# Fitting an antibody to a Pseudomonas DUF1652 protein

How does an antibody grip a surface where greasy side chains, charged groups and exposed backbone lie side by side? It must cover the first while replacing the hydrogen bonds that the others make with water. That is the problem posed by the strands and helices of our target, a DUF1652 domain-containing protein from an unclassified Pseudomonas.

Target sequence: MFLSALELRNIVESSFLPKRCQCTLSPDLSMTVKVYSDRETDHLDLMVTGINAKHLNGCREINDLIAGLRSEMQHREANRPLHPDRKAL

Starting antibody Fv: VH: EVQLVESGGGLVQPGGSLRLSCAASGFTFDDYATHWVRQAPGKGLEWVASIYTEDGSTYYADSVKGRFTISADTSKNTAYLQMNSLRAEDTAVYYCARDAGIAPYAFAYWGQGTLVTVSS VL: DIQMTQSPSSLSASVGDRVTITCRASQSIRGPLAWYQQKPGKAPKLLIYSTSIYQSGVPSRFSGSRSGTDFTLTISSLQPEDFATYYCQQYEDGIYTFGQGTKVEIK

A model of the two together, with the target as the first chain:
């Protein structure tokens, strides 16, 4: 059973609650996910463009996507102090 | 359409200098980091340098630290790689690349590359 | 410093074969891993990042997975356009590291 574009967006967006998440899907099934900071207005904790939504045809694929996006956010959070103040030399 | 166009490659003697440019279009330049990745003839990919427009921070591979400087001019949507004290092992095709977004540390878009040959 | 070791360094395969390429980190890494395809004379092309997030336009026959320090790229049914060199890439603490590459050739 295939999910509608609305159902897919709802699943992705609800996966990041309580953070606000905006998921958009282009006609060619390229997906963009934005996850906003809950600390500062209009700051993004994550933005990923060019996600292949044609590949998201089952629960496993959607779960793998969500896990990957969360991993990217967690990795960026862990690296913030290392980027500006602890540059690799 | 996202485009990255490298220029400035050429033949240079050891100890010489070159400045590479990466002209970007089709996206908001300030939203993304810009990277240089090189590939010596017949060899694999090697990351060289990165600049993050968010805070202006720069990062370099150990092999180029002290010799190469990455910079950007956001008013021109262009990144630069100033290469000084060039050595034969710097001979490579130099690619300019852009991130997949905010947080992903992967190179989603690449230019065509510009060849730098360091030889006497 | 983190080393990424790809295996095999090269392989020969026929159209329709299942192909598996492994990239092993020299130590546990926190960061994600990306996979690239490169054809001769062309720039690399991003296939997969964050282990299993697929770039738009990448065929569904490509998949990625992780087990500990082992990261795997699988092509479920090899096509003529898939003969290329494949690279993994990781990021940690401002430093990007590529594997040495795996060349997939026609048998």
């Amino acid at each position: 059973m295939f999910l509608s574009a609305l159902e897919l967006r709802n699943i992705v967006e609800s996966s990041f609650l309580p953070k606000r998440c905006q998921c958009t899907l282009s006609p060619d099934l390229s997906m963009t996910v934005k996850v906003y900071s809950d600390r500062e207005t209009d700051h993004l904790d994550l933005m990923v463009t060019g996600i292949n939504a044609k590949h998201l045809n089952g629960c496993r694929e959607i779960n793998d996507l969500i896990a990957g996006l969360r991993s990217e956010m967690q990795h960026r959070e862990a690296n913030r102090p290392l980027h500006p103040d602890r540059k690799a030399l | 359409e996202v485009q990255l166009v490298e220029s400035g490659g050429g033949l240079v003697q050891p100890g010489g200098s070159l400045r590479l440019s990466c002209a970007a279009s089709g996206f908001t330049f300030d939203d993304y980091a810009t990277h240089w990745v090189r590939q010596a003839p017949g060899k694999g990919l090697e990351w060289v340098a990165s600049i993050y427009t968010e805070d202006g921070s720069t990062y370099y591979a150990d092999s180029v630290k002290g010799r190469f400087t990455i910079s950007a001019d956001t008013s021109k949507n262009t990144a630069y790689l100033q290469m000084n004290s060039l050595r034969a092992e710097d001979t490579a095709v130099y690619y300019c690349a852009r991130d997949a977004g905010i947080a992903p540390y992967a190179f989603a878009y690449w230019g065509q590359g510009t060849l730098v040959t360091v030889s006497s | 410093d983190i080393q990424m070791t790809q295996s095999p360094s090269s392989l020969s395969a026929s159209v329709g074969d299942r192909v598996t390429i492994t990239c092993r980190a020299s130590q546990s890494i926190r960061g994600p891993l990306a996979w690239y395809q490169q054809k001769p004379g062309k720039a690399p092309k991003l296939l997969i990042y964050s282990t299993s997030i697929y770039q738009s336009g990448v065929p569904s026959r490509f998949s990625g997975s992780r087990s500990g320090t082992d990261f795997t790229l699988t092509i479920s049914s090899l096509q003529p356009e898939d003969f290329a060199t494949y690279y993994c890439q990781q990021y940690e603490d401002g430093i990007y590291t590529f594997g040495q590459g795996t060349k997939v050739e026609i048998k």

Nobody has measured binding here; every structure and effect is a model's prediction. Numbering is sequential along each chain. Antibody residues are marked VH or VL, and all others belong to the target. Each step is compared with the reference, the best design so far, initially the starting Fv.

## VH Gly101 to Phe

Would VH Gly101 to Phe be expected to raise or lower binding?

Prediction: Lower it, most likely. This CDR-H3 glycine only grazes Met47. A ring might cover that methionine, yet the variant finds no reliable placement on the target. Perhaps the loop needs glycine's small size or backbone freedom.

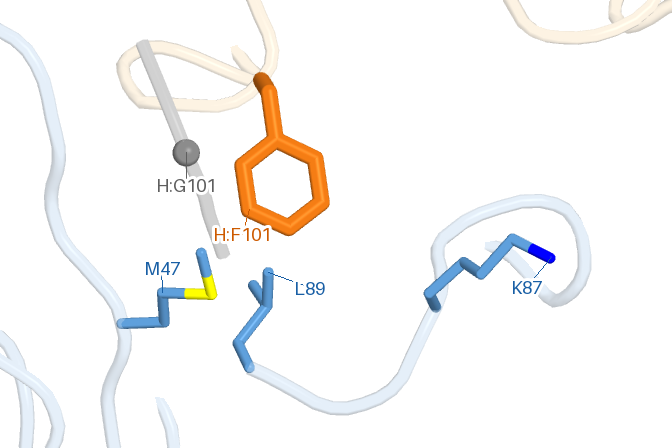
VH Gly101 to Phe near Met47, Lys87 and Leu89, with the old side chain gray, the new one orange and target residues blue. Each close-up shows one of several predicted models, with close polar atoms joined by dashes; the text counts only contacts that most of the models share.

## VH Pro104 to Leu

Would dropping VH Pro104 to Leu from the panel mean missing a better binder?

Prediction: No, drop it; modelled binding declines. The CDR-H3 proline rests against Val48, while leucine leaves the docking uncertain. Both are nonpolar, so proline's compact, backbone-restraining ring may be what matters.

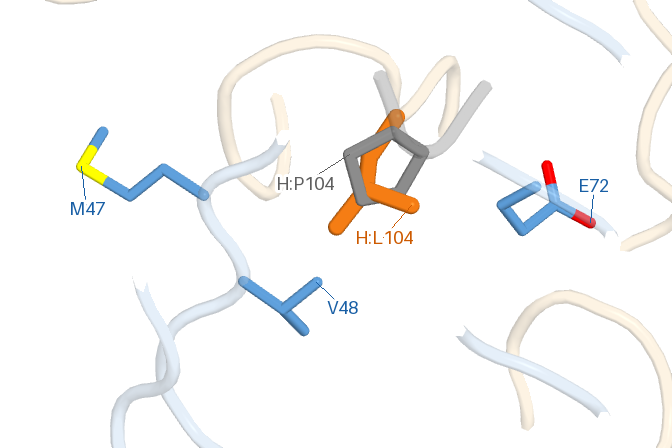
VH Pro104 to Leu near Met47, Val48 and Glu72.

## VH Gly101 to Tyr

For VH Gly101 to Tyr, which way does binding move?

Prediction: Downward; it is expected to deteriorate. Glycine's glancing contact with Met47 again gives way to an uncertain complex. Adding a hydroxyl does not rescue the ring, consistent with a problem of space or backbone shape.

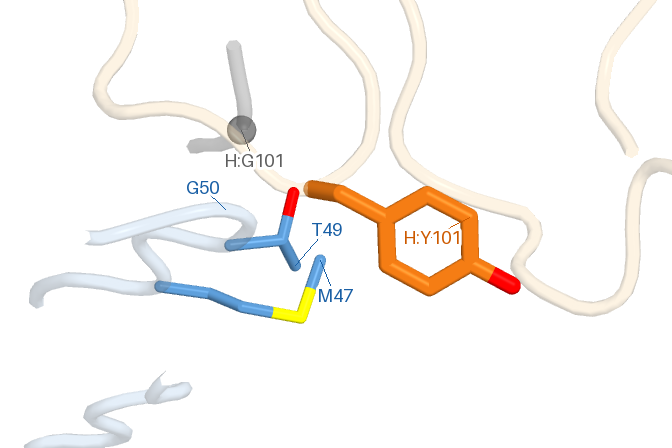
VH Gly101 to Tyr, overlaid on the earlier pose, near Met47, Thr49 and Gly50.

## VH Asp55 to Ala and VL Ser56 to Arg

Should VH Asp55 to Ala with VL Ser56 to Arg raise or lower binding?

Prediction: Lower it, most likely. VH Asp55 in CDR-H2 has no lasting target contact, whereas VL Ser56 in CDR-L2 lies against Gly50 and shares a backbone hydrogen bond with it. The variant docks unreliably. Arginine could crowd that close approach, but either substitution may be responsible.

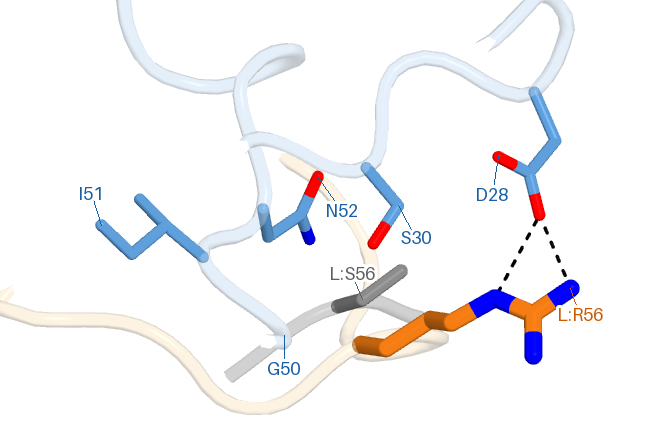
VL Ser56 to Arg near Asp28, Ser30, Gly50 and Asn52.

## VH Ala103 to Gly

Suppose we skip VH Ala103 to Gly. Do we miss a better binder?

Prediction: Yes, keep it; computed binding improves. The CDR-H3 alanine presses against Leu46, Glu72 and Arg76, which glycine merely brushes. VH Tyr59 gains a hydrogen bond to the Leu82 backbone and VL Tyr91 meets Asn79, while VH Glu54 loses its Arg76 salt bridge and VH Ile102 leaves Leu44. This trade does not clearly explain the gain; removing the methyl may let the loop settle. This variant becomes the reference.

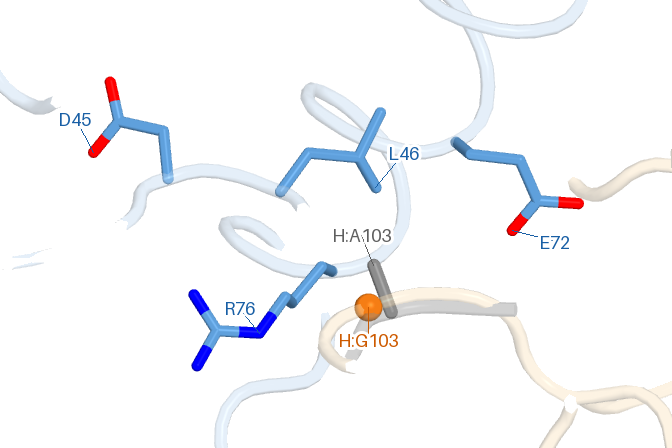
VH Ala103 to Gly near Leu46, Glu72 and Arg76.

## VL Asp93 to Glu

In which direction, if any, does VL Asp93 to Glu shift binding?

Prediction: No directional change is expected. Both CDR-L3 residues hydrogen-bond to Asn79 through their backbone, so lengthening the acid probably matters little. The reference stays.

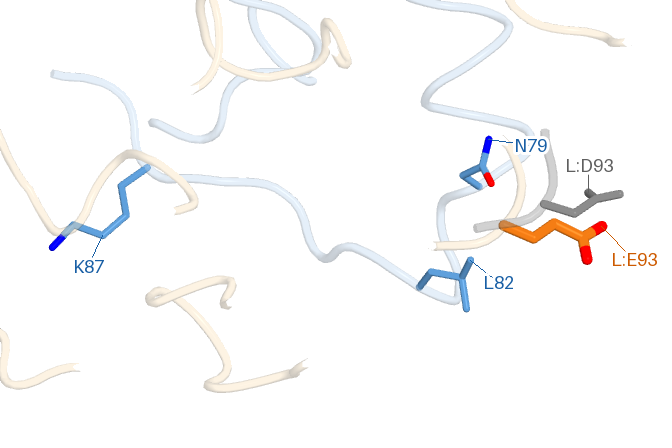
VL Asp93 to Glu near Asn79, Leu82 and Lys87.

## VH Gly103 to Ala and VL Asp93 to Ser

Would VH Gly103 to Ala with VL Asp93 to Ser raise or lower binding?

Prediction: Lower it, most likely. The reference has light VH Gly103 contacts with Leu46, Glu72 and Arg76, and the VL Asp93 backbone bond to Asn79; the variant has no dependable arrangement. Restoring the methyl reverses an earlier gain and plausibly contributes, while serine's share is unknown.

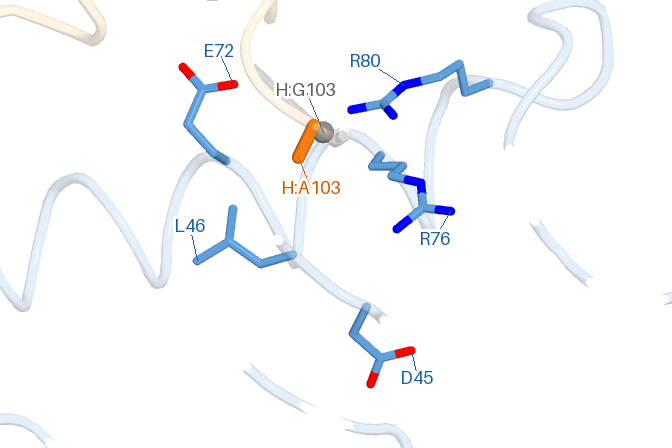
VH Gly103 to Ala near Leu46, Glu72 and Arg76.

## VL Ser56 to Gln

Would leaving out VL Ser56 to Gln cost us a better binder?

Prediction: No, it should bind about the same. Glutamine preserves serine's packing and backbone bond with Gly50, reaches Ser30, and hydrogen-bonds to the Asp28 backbone. Why no gain? Ordering a flexible side chain and stripping away its water may cancel the benefit. Serine stays.

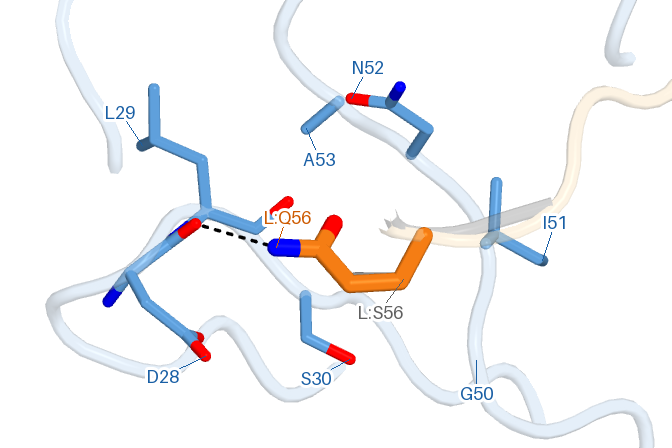
VL Ser56 to Gln near Asp28, Ser30 and Gly50.

## VH Gly101 to Arg and VL Asp93 to Pro

For VH Gly101 to Arg with VL Asp93 to Pro, which way does binding go?

Prediction: Downward; modelled binding deteriorates. The glycine skims Met47 and Val48, and the aspartate's backbone bonds to Asn79, but the variant cannot be placed with confidence. Arginine adds bulk where rings fared poorly, and proline restricts the backbone and removes its amide hydrogen. Either could be the cause.

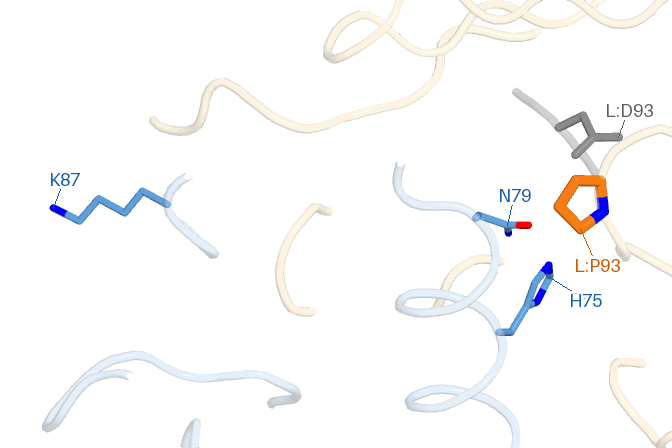
VL Asp93 to Pro near His75, Asn79 and Lys87.

## VL Pro32 to Phe

Is VL Pro32 to Phe expected to raise or lower binding?

Prediction: Raise it, most likely, and by a large margin. In CDR-L1, proline touches His75, while phenylalanine spreads across Ser71, Glu72 and His75. A broad ring seems to suit this helix face, since even polar residues offer carbon surfaces to cover.

Elsewhere, the VH Glu54 salt bridge to Arg76 returns and VH Ile102 meets Leu44 and Arg76. VH Tyr32 leaves Met47, and hydrogen bonds from VH Tyr59 to Leu82 and VH Ala100 to Thr49 disappear. This is the new reference.

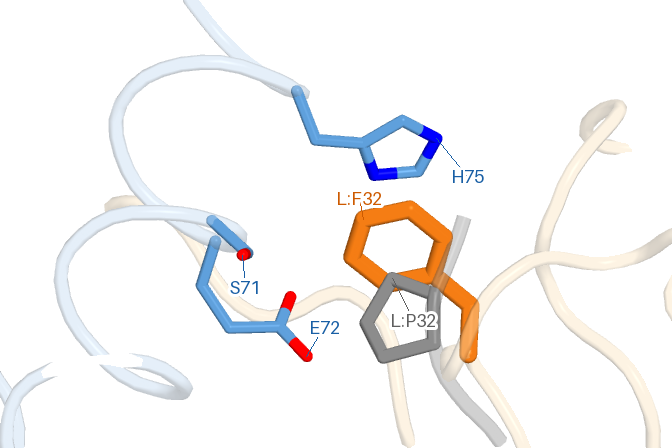
VL Pro32 to Phe near Ser71, Glu72 and His75.

## VH Pro104 to Ser

If we drop VH Pro104 to Ser, do we miss a better binder?

Prediction: No, drop it; computed binding declines sharply. Proline now nestles against Val48 and Glu72, and serine yields no convincing complex. With both leucine and serine faring poorly, the ring's shape and rigidity look important.

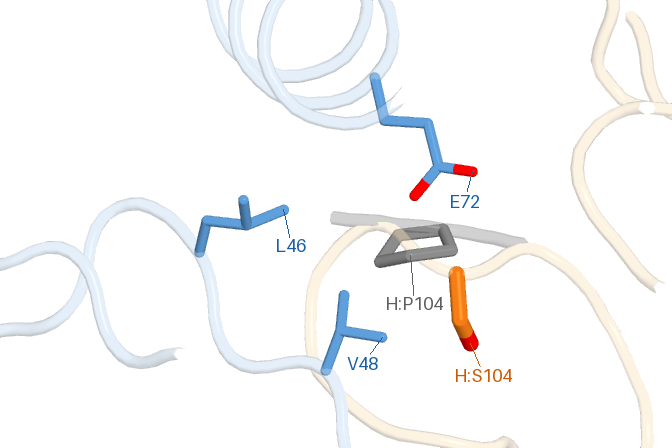
VH Pro104 to Ser near Leu46, Val48 and Glu72.

## VH Tyr105 to Asp

What direction does binding take with VH Tyr105 to Asp?

Prediction: Steeply downward in the model. This CDR-H3 tyrosine lies against Arg76. An acid might seem a natural partner for arginine, yet the docking becomes unreliable. Aspartate gives up the ring's broad surface and may also be repelled by Glu72.

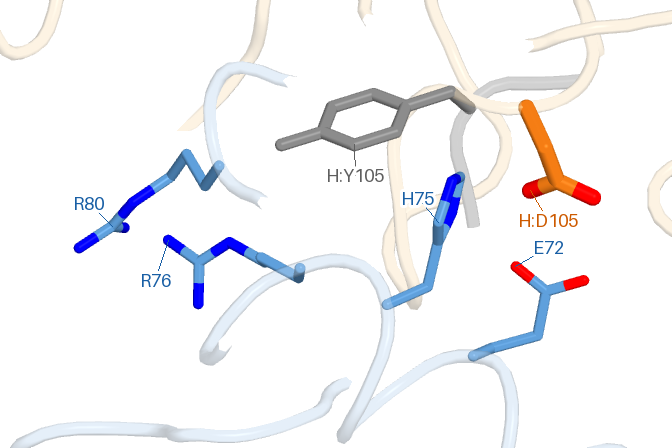
VH Tyr105 to Asp, overlaid on the earlier pose, near Glu72, His75 and Arg76.

## VL Glu92 to Asp

Would VL Glu92 to Asp raise or lower binding?

Prediction: Neither; it would likely leave binding unchanged. This CDR-L3 position hydrogen-bonds to His75 through its backbone, which the shorter acid does too. The reference keeps glutamate.

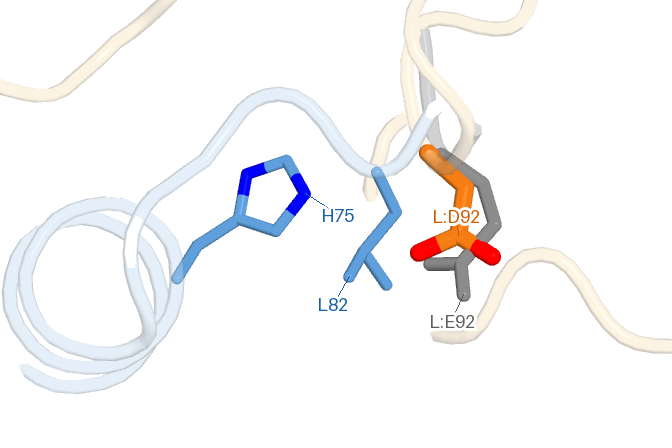
VL Glu92 to Asp near His75 and Leu82.

## VL Tyr91 to Arg

Would omitting VL Tyr91 to Arg mean overlooking a better binder?

Prediction: No, drop it; expected binding falls greatly. The CDR-L3 tyrosine both leans on Glu72 and hydrogen-bonds to it. Arginine forms no salt bridge there and only grazes Asn79. VH Lys65 also loses its salt bridge to Asp85, and gains around Val48 and Thr49 do not compensate. Fit apparently matters more here than opposite charge.

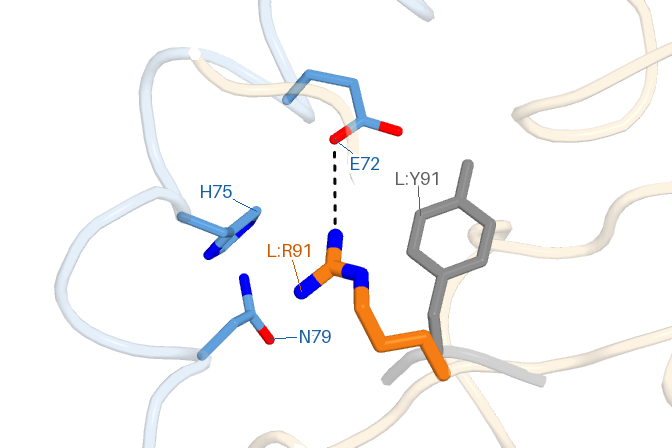
VL Tyr91 to Arg near Glu72, His75 and Asn79.

## VH Tyr59 to Asp and VH Ala100 to Phe

For VH Tyr59 to Asp with VH Ala100 to Phe, which way does binding move?

Prediction: Upward; modelled binding improves. In CDR-H2, aspartate surrenders tyrosine's packing against His83 and Arg86 and its hydrogen bond to Arg86. In CDR-H3, phenylalanine covers Val48, which alanine hardly reaches.

Arg76 gains a salt bridge from VH Asp99 and a backbone hydrogen bond from VH Gly101, while VH Ile102 trades packing on Met47 and Arg76 for Asp45. Burying valine under a ring is a plausible benefit, but neither substitution is tested alone. Both enter the reference.

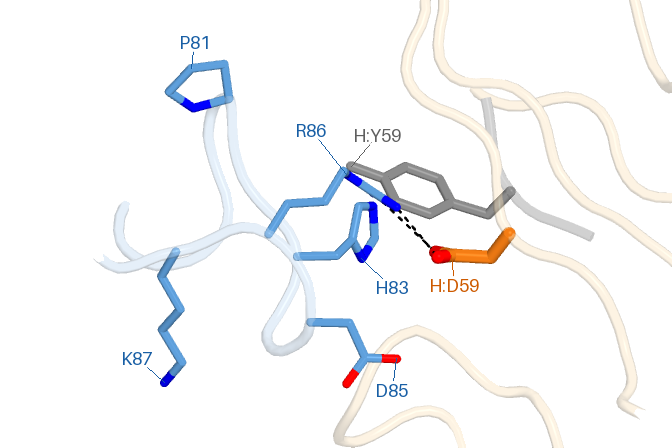
VH Tyr59 to Asp near His83, Asp85 and Arg86.

## VL Ser56 to Phe

Should VL Ser56 to Phe raise or lower binding?

Prediction: Lower it, most likely, and substantially. Serine now hydrogen-bonds to Ser30 and the Gly50 backbone while sitting against Gly50. Phenylalanine holds no lasting contact, the antibody shifts, and the VH Asp99 salt bridge to Arg76 breaks. Since glutamine is tolerated earlier, the trouble is probably a rigid ring unable to hydrogen-bond, more than size alone.

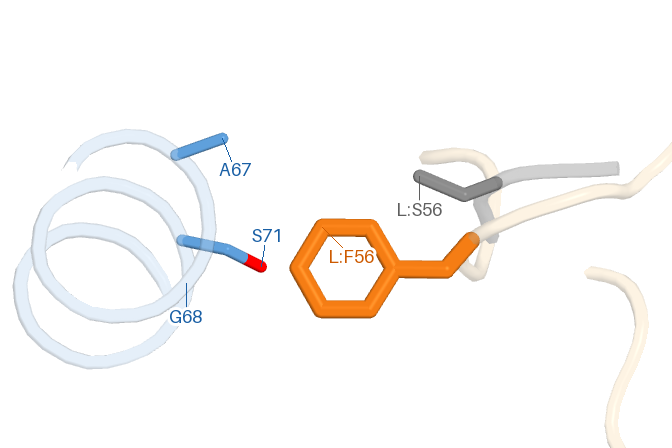
VL Ser56 to Phe, with the old binder overlaid on the new pose, near Ala67, Gly68 and Ser71.

## VH Asp59 to Glu and VL Ile53 to Arg

Would discarding VH Asp59 to Glu with VL Ile53 to Arg lose us a better binder?

Prediction: No, drop it; computed binding declines heavily. Neither acid at VH 59 steadily touches the target. VL Ile53 in CDR-L2 fits against Ile51, Leu65, Gly68 and Leu69, of which arginine retains only Leu65, and VL Ser56 loses a hydrogen bond to Gly50. Charge in this nonpolar patch is the likelier cause, though the pairing prevents certainty.

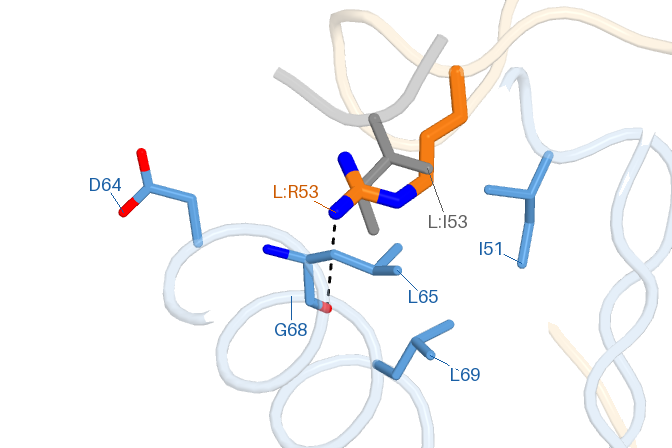
VL Ile53 to Arg near Ile51, Leu65, Gly68 and Leu69.

## VH Tyr52 to Glu

Which way, if either, does VH Tyr52 to Glu move binding?

Prediction: No directional change is expected. The CDR-H2 tyrosine has no persistent contact, and glutamate only brushes Arg76 without forming a salt bridge, while VH Glu54 loses packing against Arg80. This position seems peripheral, and the reference stands.

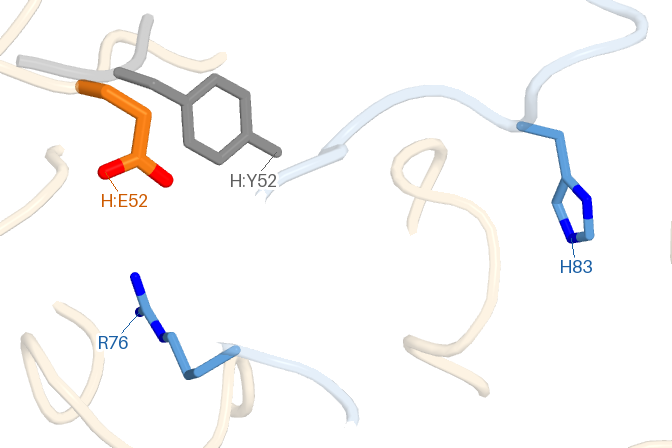
VH Tyr52 to Glu near Arg76 and His83.

## What the target wants

The best design carries VH Tyr59 to Asp, VH Ala100 to Phe, VH Ala103 to Gly and VL Pro32 to Phe. Its interface is modelled confidently, and it is predicted to bind far better than the start.

Final sequence: VH: EVQLVESGGGLVQPGGSLRLSCAASGFTFDDYATHWVRQAPGKGLEWVASIYTEDGSTDYADSVKGRFTISADTSKNTAYLQMNSLRAEDTAVYYCARDFGIGPYAFAYWGQGTLVTVSS VL: DIQMTQSPSSLSASVGDRVTITCRASQSIRGFLAWYQQKPGKAPKLLIYSTSIYQSGVPSRFSGSRSGTDFTLTISSLQPEDFATYYCQQYEDGIYTFGQGTKVEIK

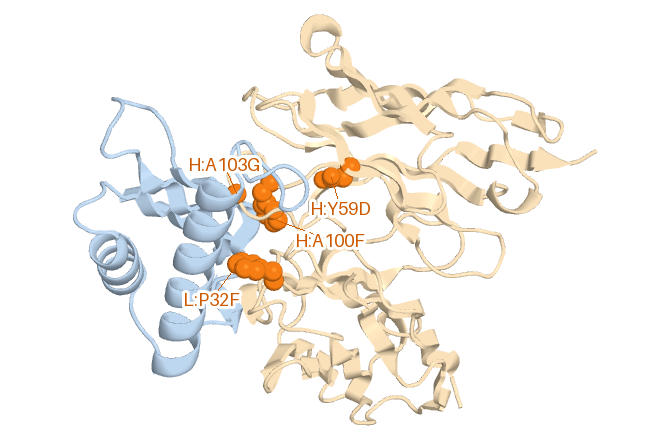
The final complex, with the target pale blue, the binder pale orange and side chains that differ from the start as orange spheres.

Along the helix, the predictions favor aromatic rings: VL Phe32 over Ser71, Glu72 and His75, VL Tyr91 bonding to Glu72, and VH Tyr105 against His75, Arg76 and Asn79. The best model pairs Arg76 and Arg80 with acids, drawn from VH Asp31, VH Glu54 and VH Asp99.

Nonpolar side chains cover the greasy patches, with VH Phe100 and VH Pro104 on Val48 and VL Ile53 against Ile51, Leu65 and Leu69. Backbone hydrogen bonds run from VH Ile102 to Met47, VL Tyr54 to Asn52 and VL Ser56 to Gly50, where serine or glutamine suits.

Within CDR-H3, the predictions favor glycine at VH 101 and VH 103 and proline at VH 104. They argue against bulk at VH 101, a ring at VL 56, probably a charge at VL 53, and trading a well-seated tyrosine for a charged residue simply because the target offers the opposite charge nearby.